Scientist: The binder covers a mostly helical face of its target, a DUF4398 domain-containing protein from Acidobacteriota, along with an adjoining loop. It is an antibody Fv, numbered sequentially along each chain.

Target: MARGFESKDVEFQQAEAERSKGNNVRTLTPDERAAKARRETIELSLARAKADLSSARSPAHRDMLTQAIASLEDQLKAL

Starting design: VH: DVQLQESGPSLVKPSQTLSLTCSVTGDSNLNDFWSWIRKFPGNRLEYMGYVFFIVFAFYNPSLKSRISITRDTSKNQYYLDLNSVTTEDTATYYCANAFPEYWGQGTLVTVSA VL: DIVLTQSPATLSVTPGNSVSLSCRASQSLEGGLHWYQQKSHESPRLLIKYGSTRVSGIPSRFSGSGSGTDFTLSINSVETEDFGMYFCQQDKSPPFTFGGGTKLEIK

This is the structural model for those sequences.
């Protein structure tokens, strides 16, 4: 329980905290890490495209950005 | 100002993958579209495609099943991979921004047995 | 794909004379036409964007005109440094195709 009488209580509380911590948080599998990374990459790229569009002046550049945004939004929905 | 430099093999055998690197220096934050263009013998230019930032790419439909353009932001580099090459892929390859104001020097790649 | 047809394929000129190079598009470009120069052993150099806007640093003897499907690059009083290949490019629809080029050579 605790170390000595008091220590057994502390060890028990520490063990319970470690078990609760472990039960509430788990390590991502390789597949889960890859999926998270892909979503984050798409979201970063989408944010970048929207920021670039706000300042783009060339019609061709704006068309390319609009096309990129549409494609990235579709990719994000497919996740 | 932006400077671009192509690097990679000058000779590739048929059926192999042609892999080139474009290194970007200078102010790269003004344009997130990076392209590959090639010039065949006889002066014909072909727009191969571009990559936007990290994940979005456009490929010329004539190359769609064979081409990949990717970027590594940590190295300020982007890449061309062209699969299953033939002698008809012999050309000078340029990296450039999209609608290029800035071109690399170009690198001649010969596809030969 | 939008096809760009450049003519003539070769244009021989004596320095000091003026020339016009033609680019015709298979469909209306709505002004999305650009002109490049490429000299031997050099990368292409953008001269004119959007049909008529000269890029900073390009000599005033270069001018672009036209709209829709018919575009012209004019060089007033050709200089010896102007000899080389000239290409047009469209930016309306990917792939952003190039014309076949006009070779400008000394007469």
């Amino acid at each position: 329980m605790a170390r000595g009488f008091e220590s057994k209580d502390v060890e028990f509380q520490q063990a319970e905290a470690e078990r609760s911590k472990g039960n509430n948080v788990r390590t991502l599998t390789p597949d889960e890490r890859a999926a998270k990374a892909r979503r984050e990459t798409i979201e970063l790229s989408l944010a970048r495209a929207k920021a670039d569009l706000s300042s783009a002046r060339s019609p061709a550049h704006r068309d390319m950005l609009t096309q990129a945004i549409a494609s990235l939004e579709d990719q994000l929905k497919a996740l | 100002d932006v400077q671009l430099q192509e690097s990679g093999p000058s000779l590739v055998k048929p059926s192999q993958t042609l892999s080139l690197t474009c290194s970007v220096t200078g102010d790269s934050n003004l344009n997130d579209f990076w392209s590959w263009i090639r010039k065949f013998p006889g002066n014909r230019l072909e727009y191969m495609g571009y990559v936007f930032f990290i994940v979005f790419a456009f490929y010329n439909p004539s190359l769609k099943s064979r081409i990949s353009i990717t970027r590594d932001t940590s190295k300020n580099q982007y890449y061309l991979d062209l699969n299953s090459v033939t002698t008809e892929d012999t050309a000078t390859y340029y990296c450039a921004n999209a609608f290029p104001e800035y071109w690399g020097q170009g690198t001649l790649v010969t596809v030969s047995a | 794909d939008i096809v760009l047809t450049q003519s003539p394929a070769t244009l021989s000129v004596t320095p000091g004379n003026s020339v016009s190079l033609s680019c015709r598009a298979s469909q209306s470009l709505e002004g999305g036409l650009h002109w490049y120069q490429q000299k031997s052993h050099e990368s292409p150099r953008l001269l004119i964007k959007y049909g008529s806007t000269r890029v900073s640093g390009i000599p005033s003897r270069f001018s672009g005109s036209g709209s829709g499907t018919d575009f012209t690059l004019s060089i007033n009083s050709v200089e010896t440094e102007d000899f080389g290949m000239y290409f047009c490019q469209q930016d309306k629809s990917p792939p952003f195709t190039f014309g076949g080029g006009t070779k400008l050579e000394i007469k």

What should I know about that surface?

Colleague: Nonpolar target residues such as M64, L65 and A68 lie near H61 and the charged R48 and D52, with S58 in the loop. Binder residues carry a VH or VL label; other residues are the target's. All structures and binding effects here come from computer prediction, not laboratory measurement.

Scientist: Would VH F to Y at position 33, with VL F to I at position 96, be a predicted gain or loss for binding?

Colleague: A loss. VH F33 lies against H61, M64 and L65, and VL F96 against M64. Adding a hydroxyl and removing a ring may disturb this largely nonpolar patch, but the variant has no reliable pose to confirm that.

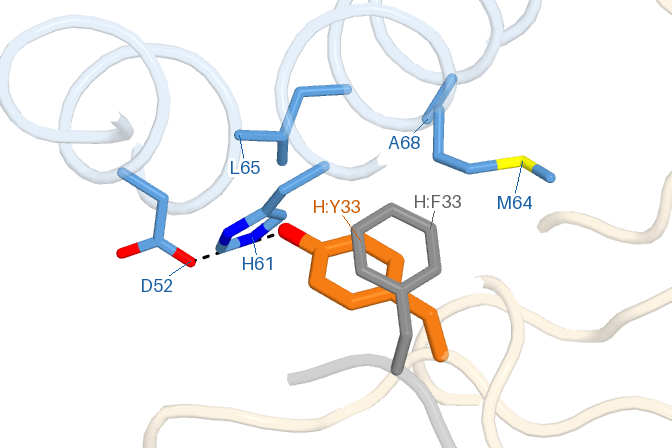
VH F33Y near H61, M64 and L65, with old side chains gray, new ones orange and target residues blue. Dashes in these pictures mark polar contacts in a single prediction; the text goes by what most predictions agree on, which may be fewer bonds.

Scientist: Where does VH F to Y at position 33, with VH Y to W at position 50, stand against the running best?

Colleague: Behind it in predicted binding. Both original rings touch M64, so larger ones might crowd it, though the complex is too uncertain to tell.

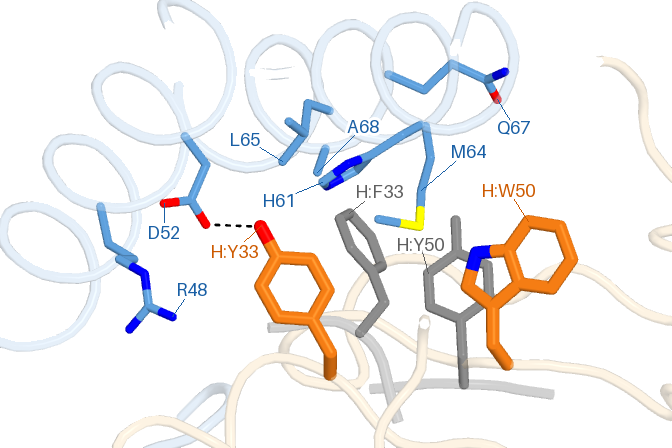
VH F33Y and Y50W near H61, M64 and L65.

Scientist: True or false: VH F to S at position 52, with VL Y to N at position 50, weakens predicted binding.

Colleague: True. VH F52 covers R48, A49 and L65, while VL Y50 hydrogen-bonds to S58 and touches P59. No dependable pose emerges, but small polar residues probably cannot replace that much surface.

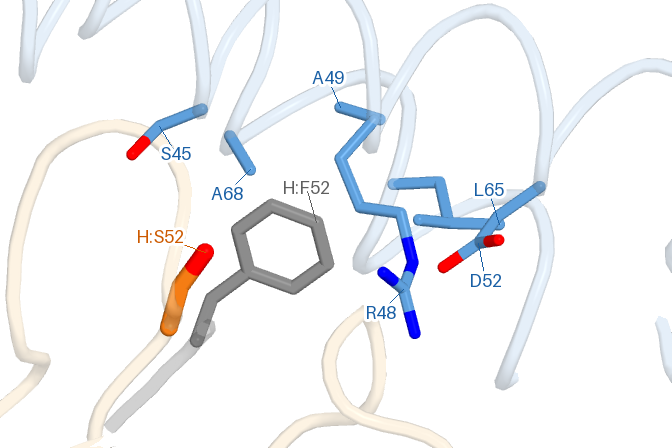
VH F52S, overlaid on the earlier pose, near R48, A49 and L65.

Scientist: Is predicted binding preserved, improved or reduced following VH D to Y at position 32 and VH F to W at position 33?

Colleague: Greatly improved, and this becomes the running best. VH D32 forms a salt bridge with R48 but sits near the like-charged D52. Tyrosine still rests on R48 and presumably relieves that repulsion. VH W33 keeps H61 and M64 but leaves L65, and the pose shifts, moving VH F52 from R48 and A49 onto H61 and M64. The credit belongs to the pair.

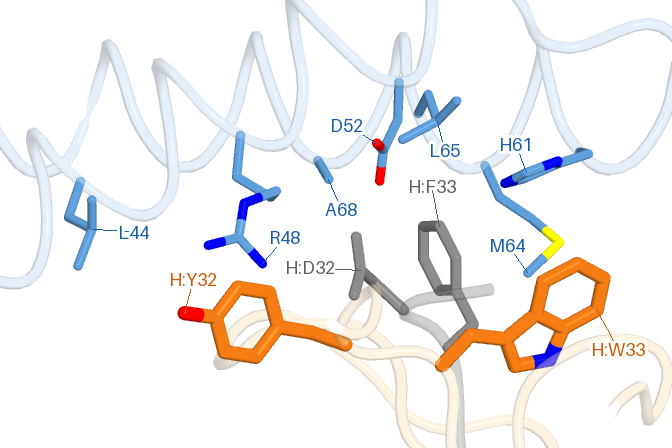
VH D32Y and F33W near R48, D52, H61 and M64.

Scientist: Would VH W to I at position 33, with VH V to L at position 55, be a gain or a loss?

Colleague: A large predicted loss. VH W33 covers H61 and M64, and VH V55 now sits against A68, S71 and L72. Isoleucine may cover too little, or leucine may fit poorly; without a trustworthy pose, both are guesses.

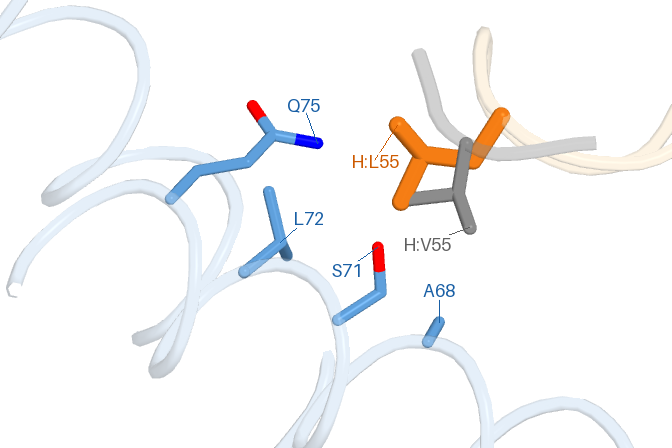
VH V55L near A68, S71 and L72.

Scientist: Where do VH Y to Q at position 32 and VH F to M at position 52 leave us?

Colleague: Far behind the running best in predicted binding. The variant cannot be placed with confidence. Flexible chains may substitute poorly for the rings of VH Y32, on R48, and VH F52, on H61, M64, L65 and A68.

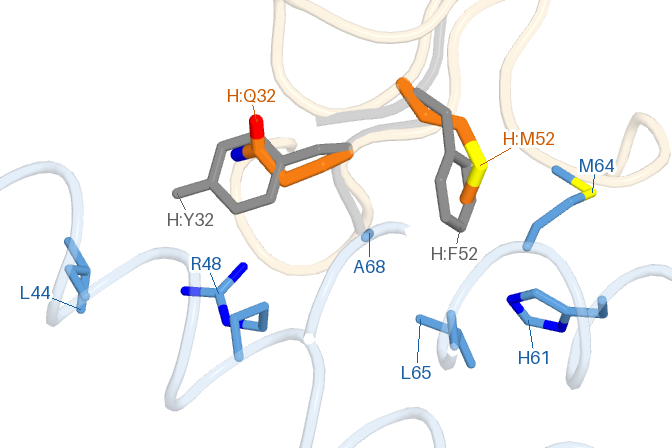
VH Y32Q and F52M, overlaid on the earlier pose, near R48, H61, M64 and L65.

Scientist: True or false: VH V to T at position 55, with VH F to L at position 58, makes a weaker binder.

Colleague: False, it is predicted to be stronger, and both mutations carry forward. Threonine has valine's branched shape and keeps A68, S71 and L72, while VH position 58 makes no lasting contact either way. Elsewhere, the VH I54 backbone gains a hydrogen bond to Q75, and VL K92 gains contact with P59 and a backbone bond to A60. The benefit may therefore be indirect.

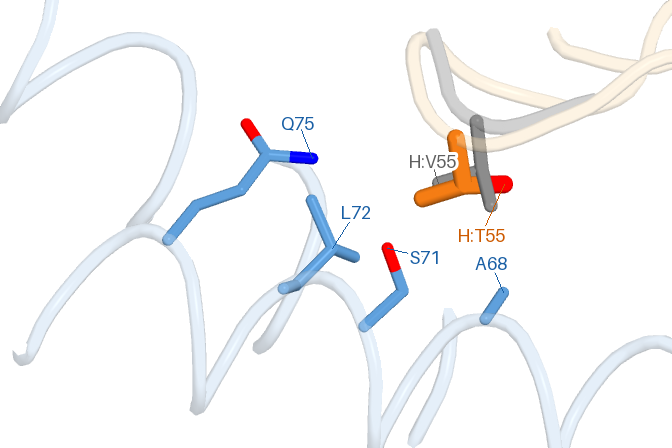
VH V55T near A68, S71 and L72.

Scientist: Is predicted binding preserved, improved or reduced by VH F to Y at position 53 and VL E to Y at position 30?

Colleague: Sharply reduced. VL position 30 touches P59 either way. VH Y53 gains a hydrogen bond to D52 but leaves S45. VH Y32, which in the running best bonds to D52, switches to R48, and VH N29 loses its backbone bond to R48. The new hydroxyl may be competing for an occupied partner.

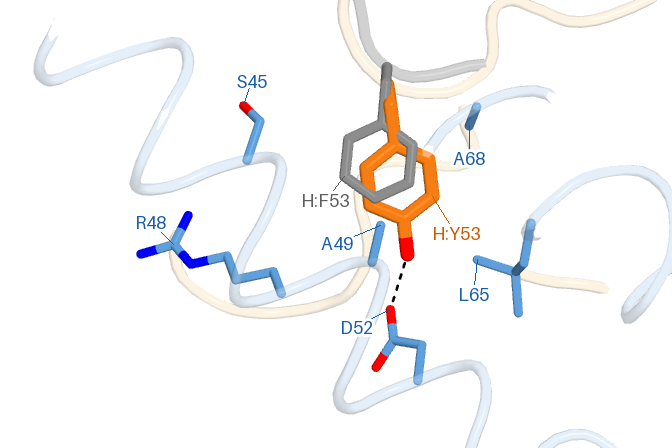
VH F53Y near S45, R48 and D52.

Scientist: Would VH Y to S at position 50, with VH F to I at position 52, be a gain or a loss?

Colleague: A heavy predicted loss. VH S50 no longer reaches M64, and VH I52 keeps M64 but gives up H61, L65 and A68. The pose shifts and VH N29 loses its bond to R48, suggesting that the rings help seat the binder.

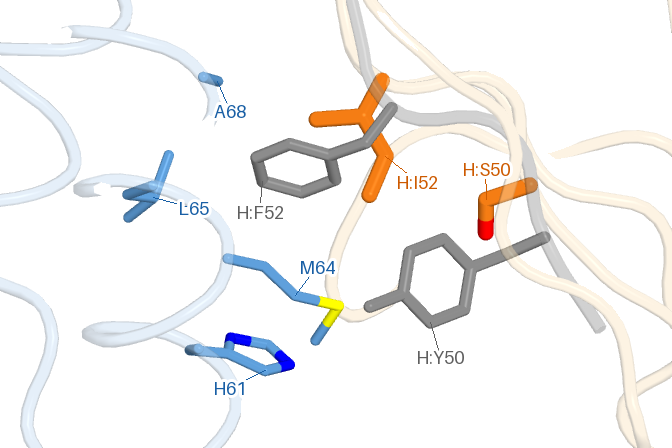
VH Y50S and F52I near H61, M64, L65 and A68.

Scientist: Where does VH F to H at position 52, with VH I to L at position 54, stand?

Colleague: Far behind the running best in predicted binding, with no credible pose. Histidine keeps a ring but may be too polar beside M64 and L65. Leucine could also unsettle VH position 54, which touches L72 and bonds through its backbone to Q75.

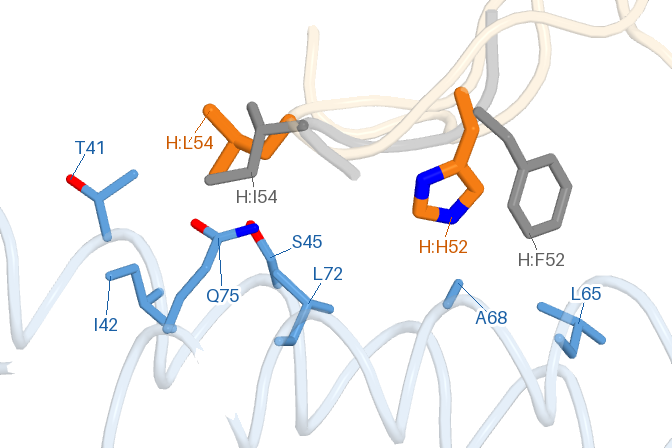
VH F52H and I54L near L65, L72 and Q75.

Scientist: True or false: VH Y to G at position 32, with VH F to L at position 53, weakens predicted binding.

Colleague: True, severely. Glycine cannot supply VH Y32's packing on R48, D52 and L65, or its side-chain hydrogen bonding around D52 and H61. VH F53's ring spans S45, R48, A49 and L65. Losing both plausibly undermines the site, though the new arrangement is unresolved.

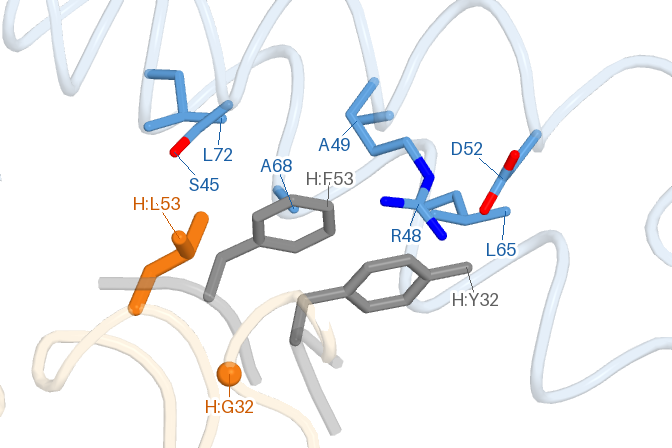
VH Y32G and F53L, overlaid on the earlier pose, near R48, D52 and L65.

Scientist: Is predicted binding preserved, improved or reduced with VH N to V at position 29 and VH F to L at position 53?

Colleague: Greatly reduced, and the pose is unreliable. VH N29 bonds to R48 through its backbone, which valine could do unless it reshapes the loop. Losing the VH F53 ring is a suspect shared with the previous step, but is not isolated.

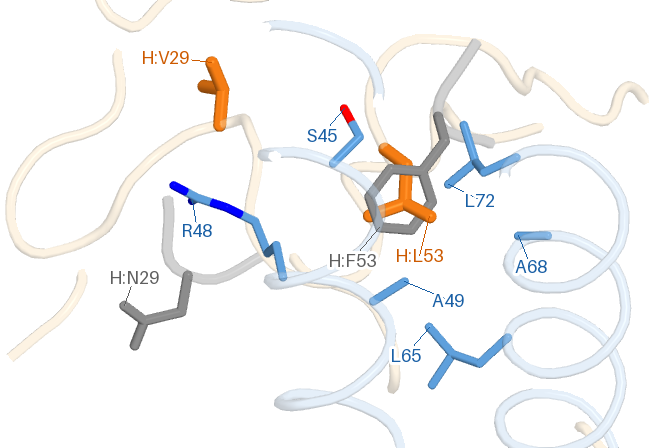
VH N29V and F53L near S45, R48, A49 and L65.

Scientist: Would VL Y to A at position 50, with VL P to G at position 94, be a gain or a loss?

Colleague: A large predicted loss. VL Y50 now rests on R57 and VL P94 grazes A60; neither replacement holds a contact. The VH I54 bond to Q75 also disappears, so loosening this edge may affect the whole interface.

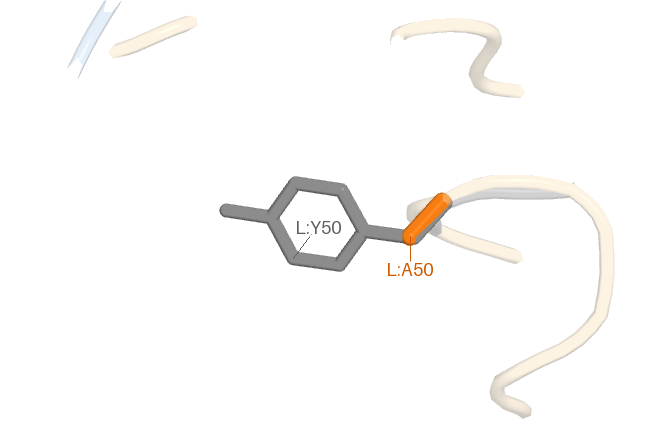
VL Y50A, with the old binder overlaid on the new pose and no target residue close enough to draw.

Scientist: Where does VL D to E at position 91, with VL K to Y at position 92, stand against the running best?

Colleague: Ahead in predicted binding, so it takes over. The longer VL E91 keeps the hydrogen bonds to S58 and adds packing there. VL Y92 retains the P59 contact and the backbone bond to A60. A ring may suit proline better than lysine does, but either mutation could be responsible.

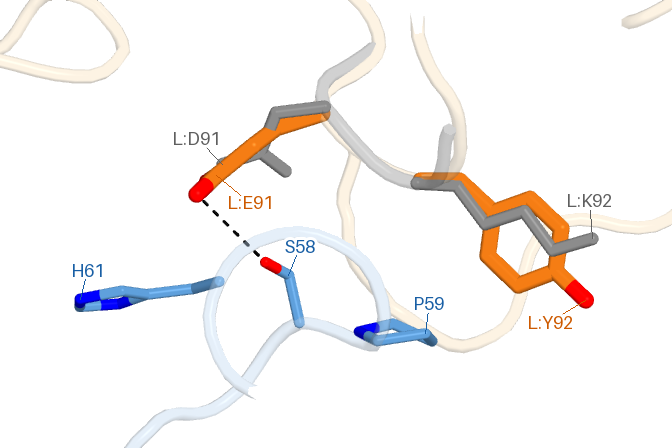
VL D91E and K92Y near S58 and P59, with the old binder overlaid on the new pose.

Scientist: True or false: VL G to N at position 32, with VL P to L at position 94, weakens predicted binding.

Colleague: True. The originals only brush S58 and A60, whereas VL N32 presses on S58 and VL L94 on M64. However, the pose shifts and VH Y32 loses its hydrogen bonds to D52 and H61, which probably outweighs the added packing.

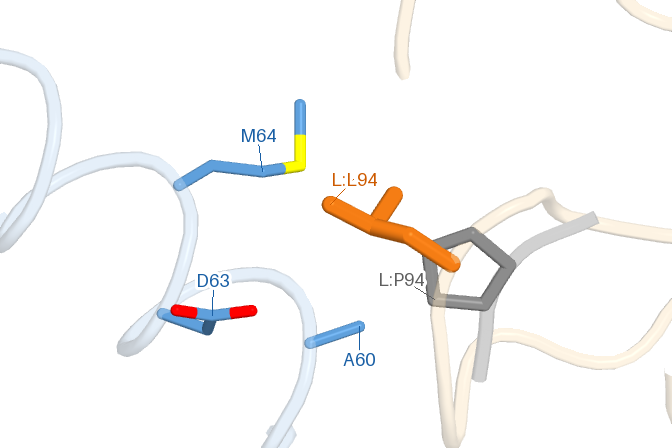
VL P94L near A60, D63 and M64.

Scientist: Is predicted binding preserved, improved or reduced following VH W to I at position 33 and VL G to D at position 31?

Colleague: Much reduced. VL D31 forms a salt bridge with R57 where glycine had no steady contact. But VH I33 only skims H61 and L65, losing tryptophan's hold on M64. The pose moves, breaking the bonds from VH N29 and VH N31 to R48 and from VH Y32 to H61.

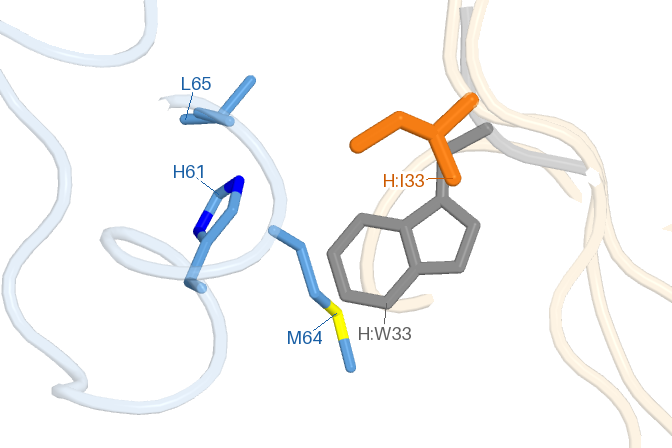
VH W33I near H61, M64 and L65.

Scientist: Would VH L to S at position 30, with VH F to I at position 53, be a gain or a loss?

Colleague: A large predicted loss, with no settled pose. VH L30 hardly reaches R48 and H61, while VH F53 stretches from S45 to A68. The missing ring seems the likelier cause, although the leucine could support its own loop.

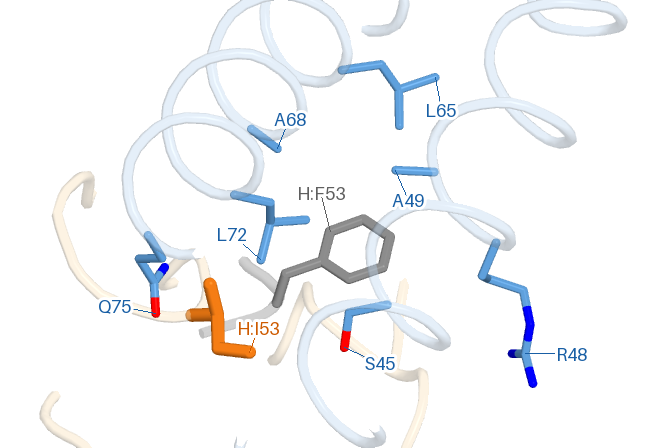
VH F53I near S45, R48, L65 and A68.

Scientist: Where does VL G to D at position 31, with VL G to N at position 32, stand?

Colleague: Level with the running best in predicted binding, so neither is kept. VL D31 bridges to R57 and VL N32 meets S58, but VL T53 loses its hydrogen bond to R57 and VL Y92 its backbone bond to A60. These exchanges may cancel. The tie also suggests that VL P94L and VH W33I drove the earlier losses involving these mutations.

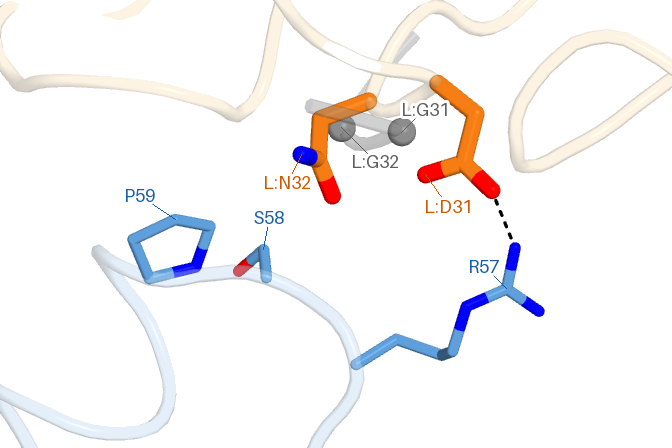
VL G31D and G32N near R57, S58 and P59.

Scientist: Which design is best overall?

Colleague: The one carrying VH D32Y, F33W, V55T and F58L with VL D91E and K92Y. It has a confidently modelled interface and is predicted to bind far better than the start.

Final design: VH: DVQLQESGPSLVKPSQTLSLTCSVTGDSNLNYWWSWIRKFPGNRLEYMGYVFFITFALYNPSLKSRISITRDTSKNQYYLDLNSVTTEDTATYYCANAFPEYWGQGTLVTVSA VL: DIVLTQSPATLSVTPGNSVSLSCRASQSLEGGLHWYQQKSHESPRLLIKYGSTRVSGIPSRFSGSGSGTDFTLSINSVETEDFGMYFCQQEYSPPFTFGGGTKLEIK

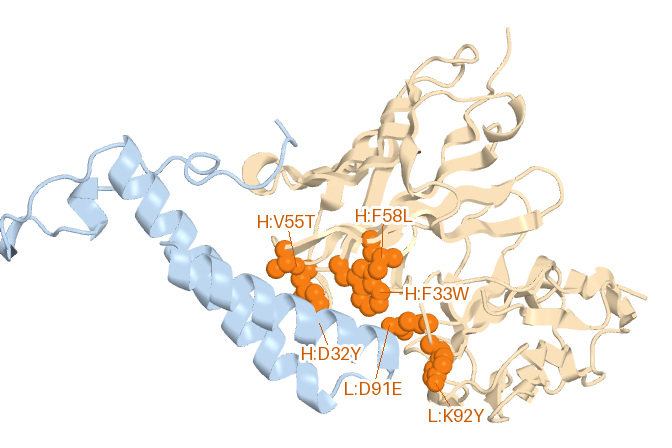
The final complex, with the target pale blue, the binder pale orange and side chains changed from the start as orange spheres.

Scientist: What does this target want from a binder?

Colleague: The predictions favor an aromatic core, though paired mutations leave individual contributions uncertain. That means tryptophan at VH 33 on H61 and M64, tyrosine at VH 50 on M64, and phenylalanines at VH 52 and 53 around L65 and A68. Tyrosine at VH 32 adds packing on R48 and hydrogen bonds to D52 and H61.

At the edges, they favor isoleucine and threonine at VH 54 and 55 beside L72, and VL Y50, VL E91 and VL Y92 along R57 to A60. They disfavor shrinking the core rings, placing an acid beside D52, and adding contacts that cost VH Y32 its hydrogen bonds.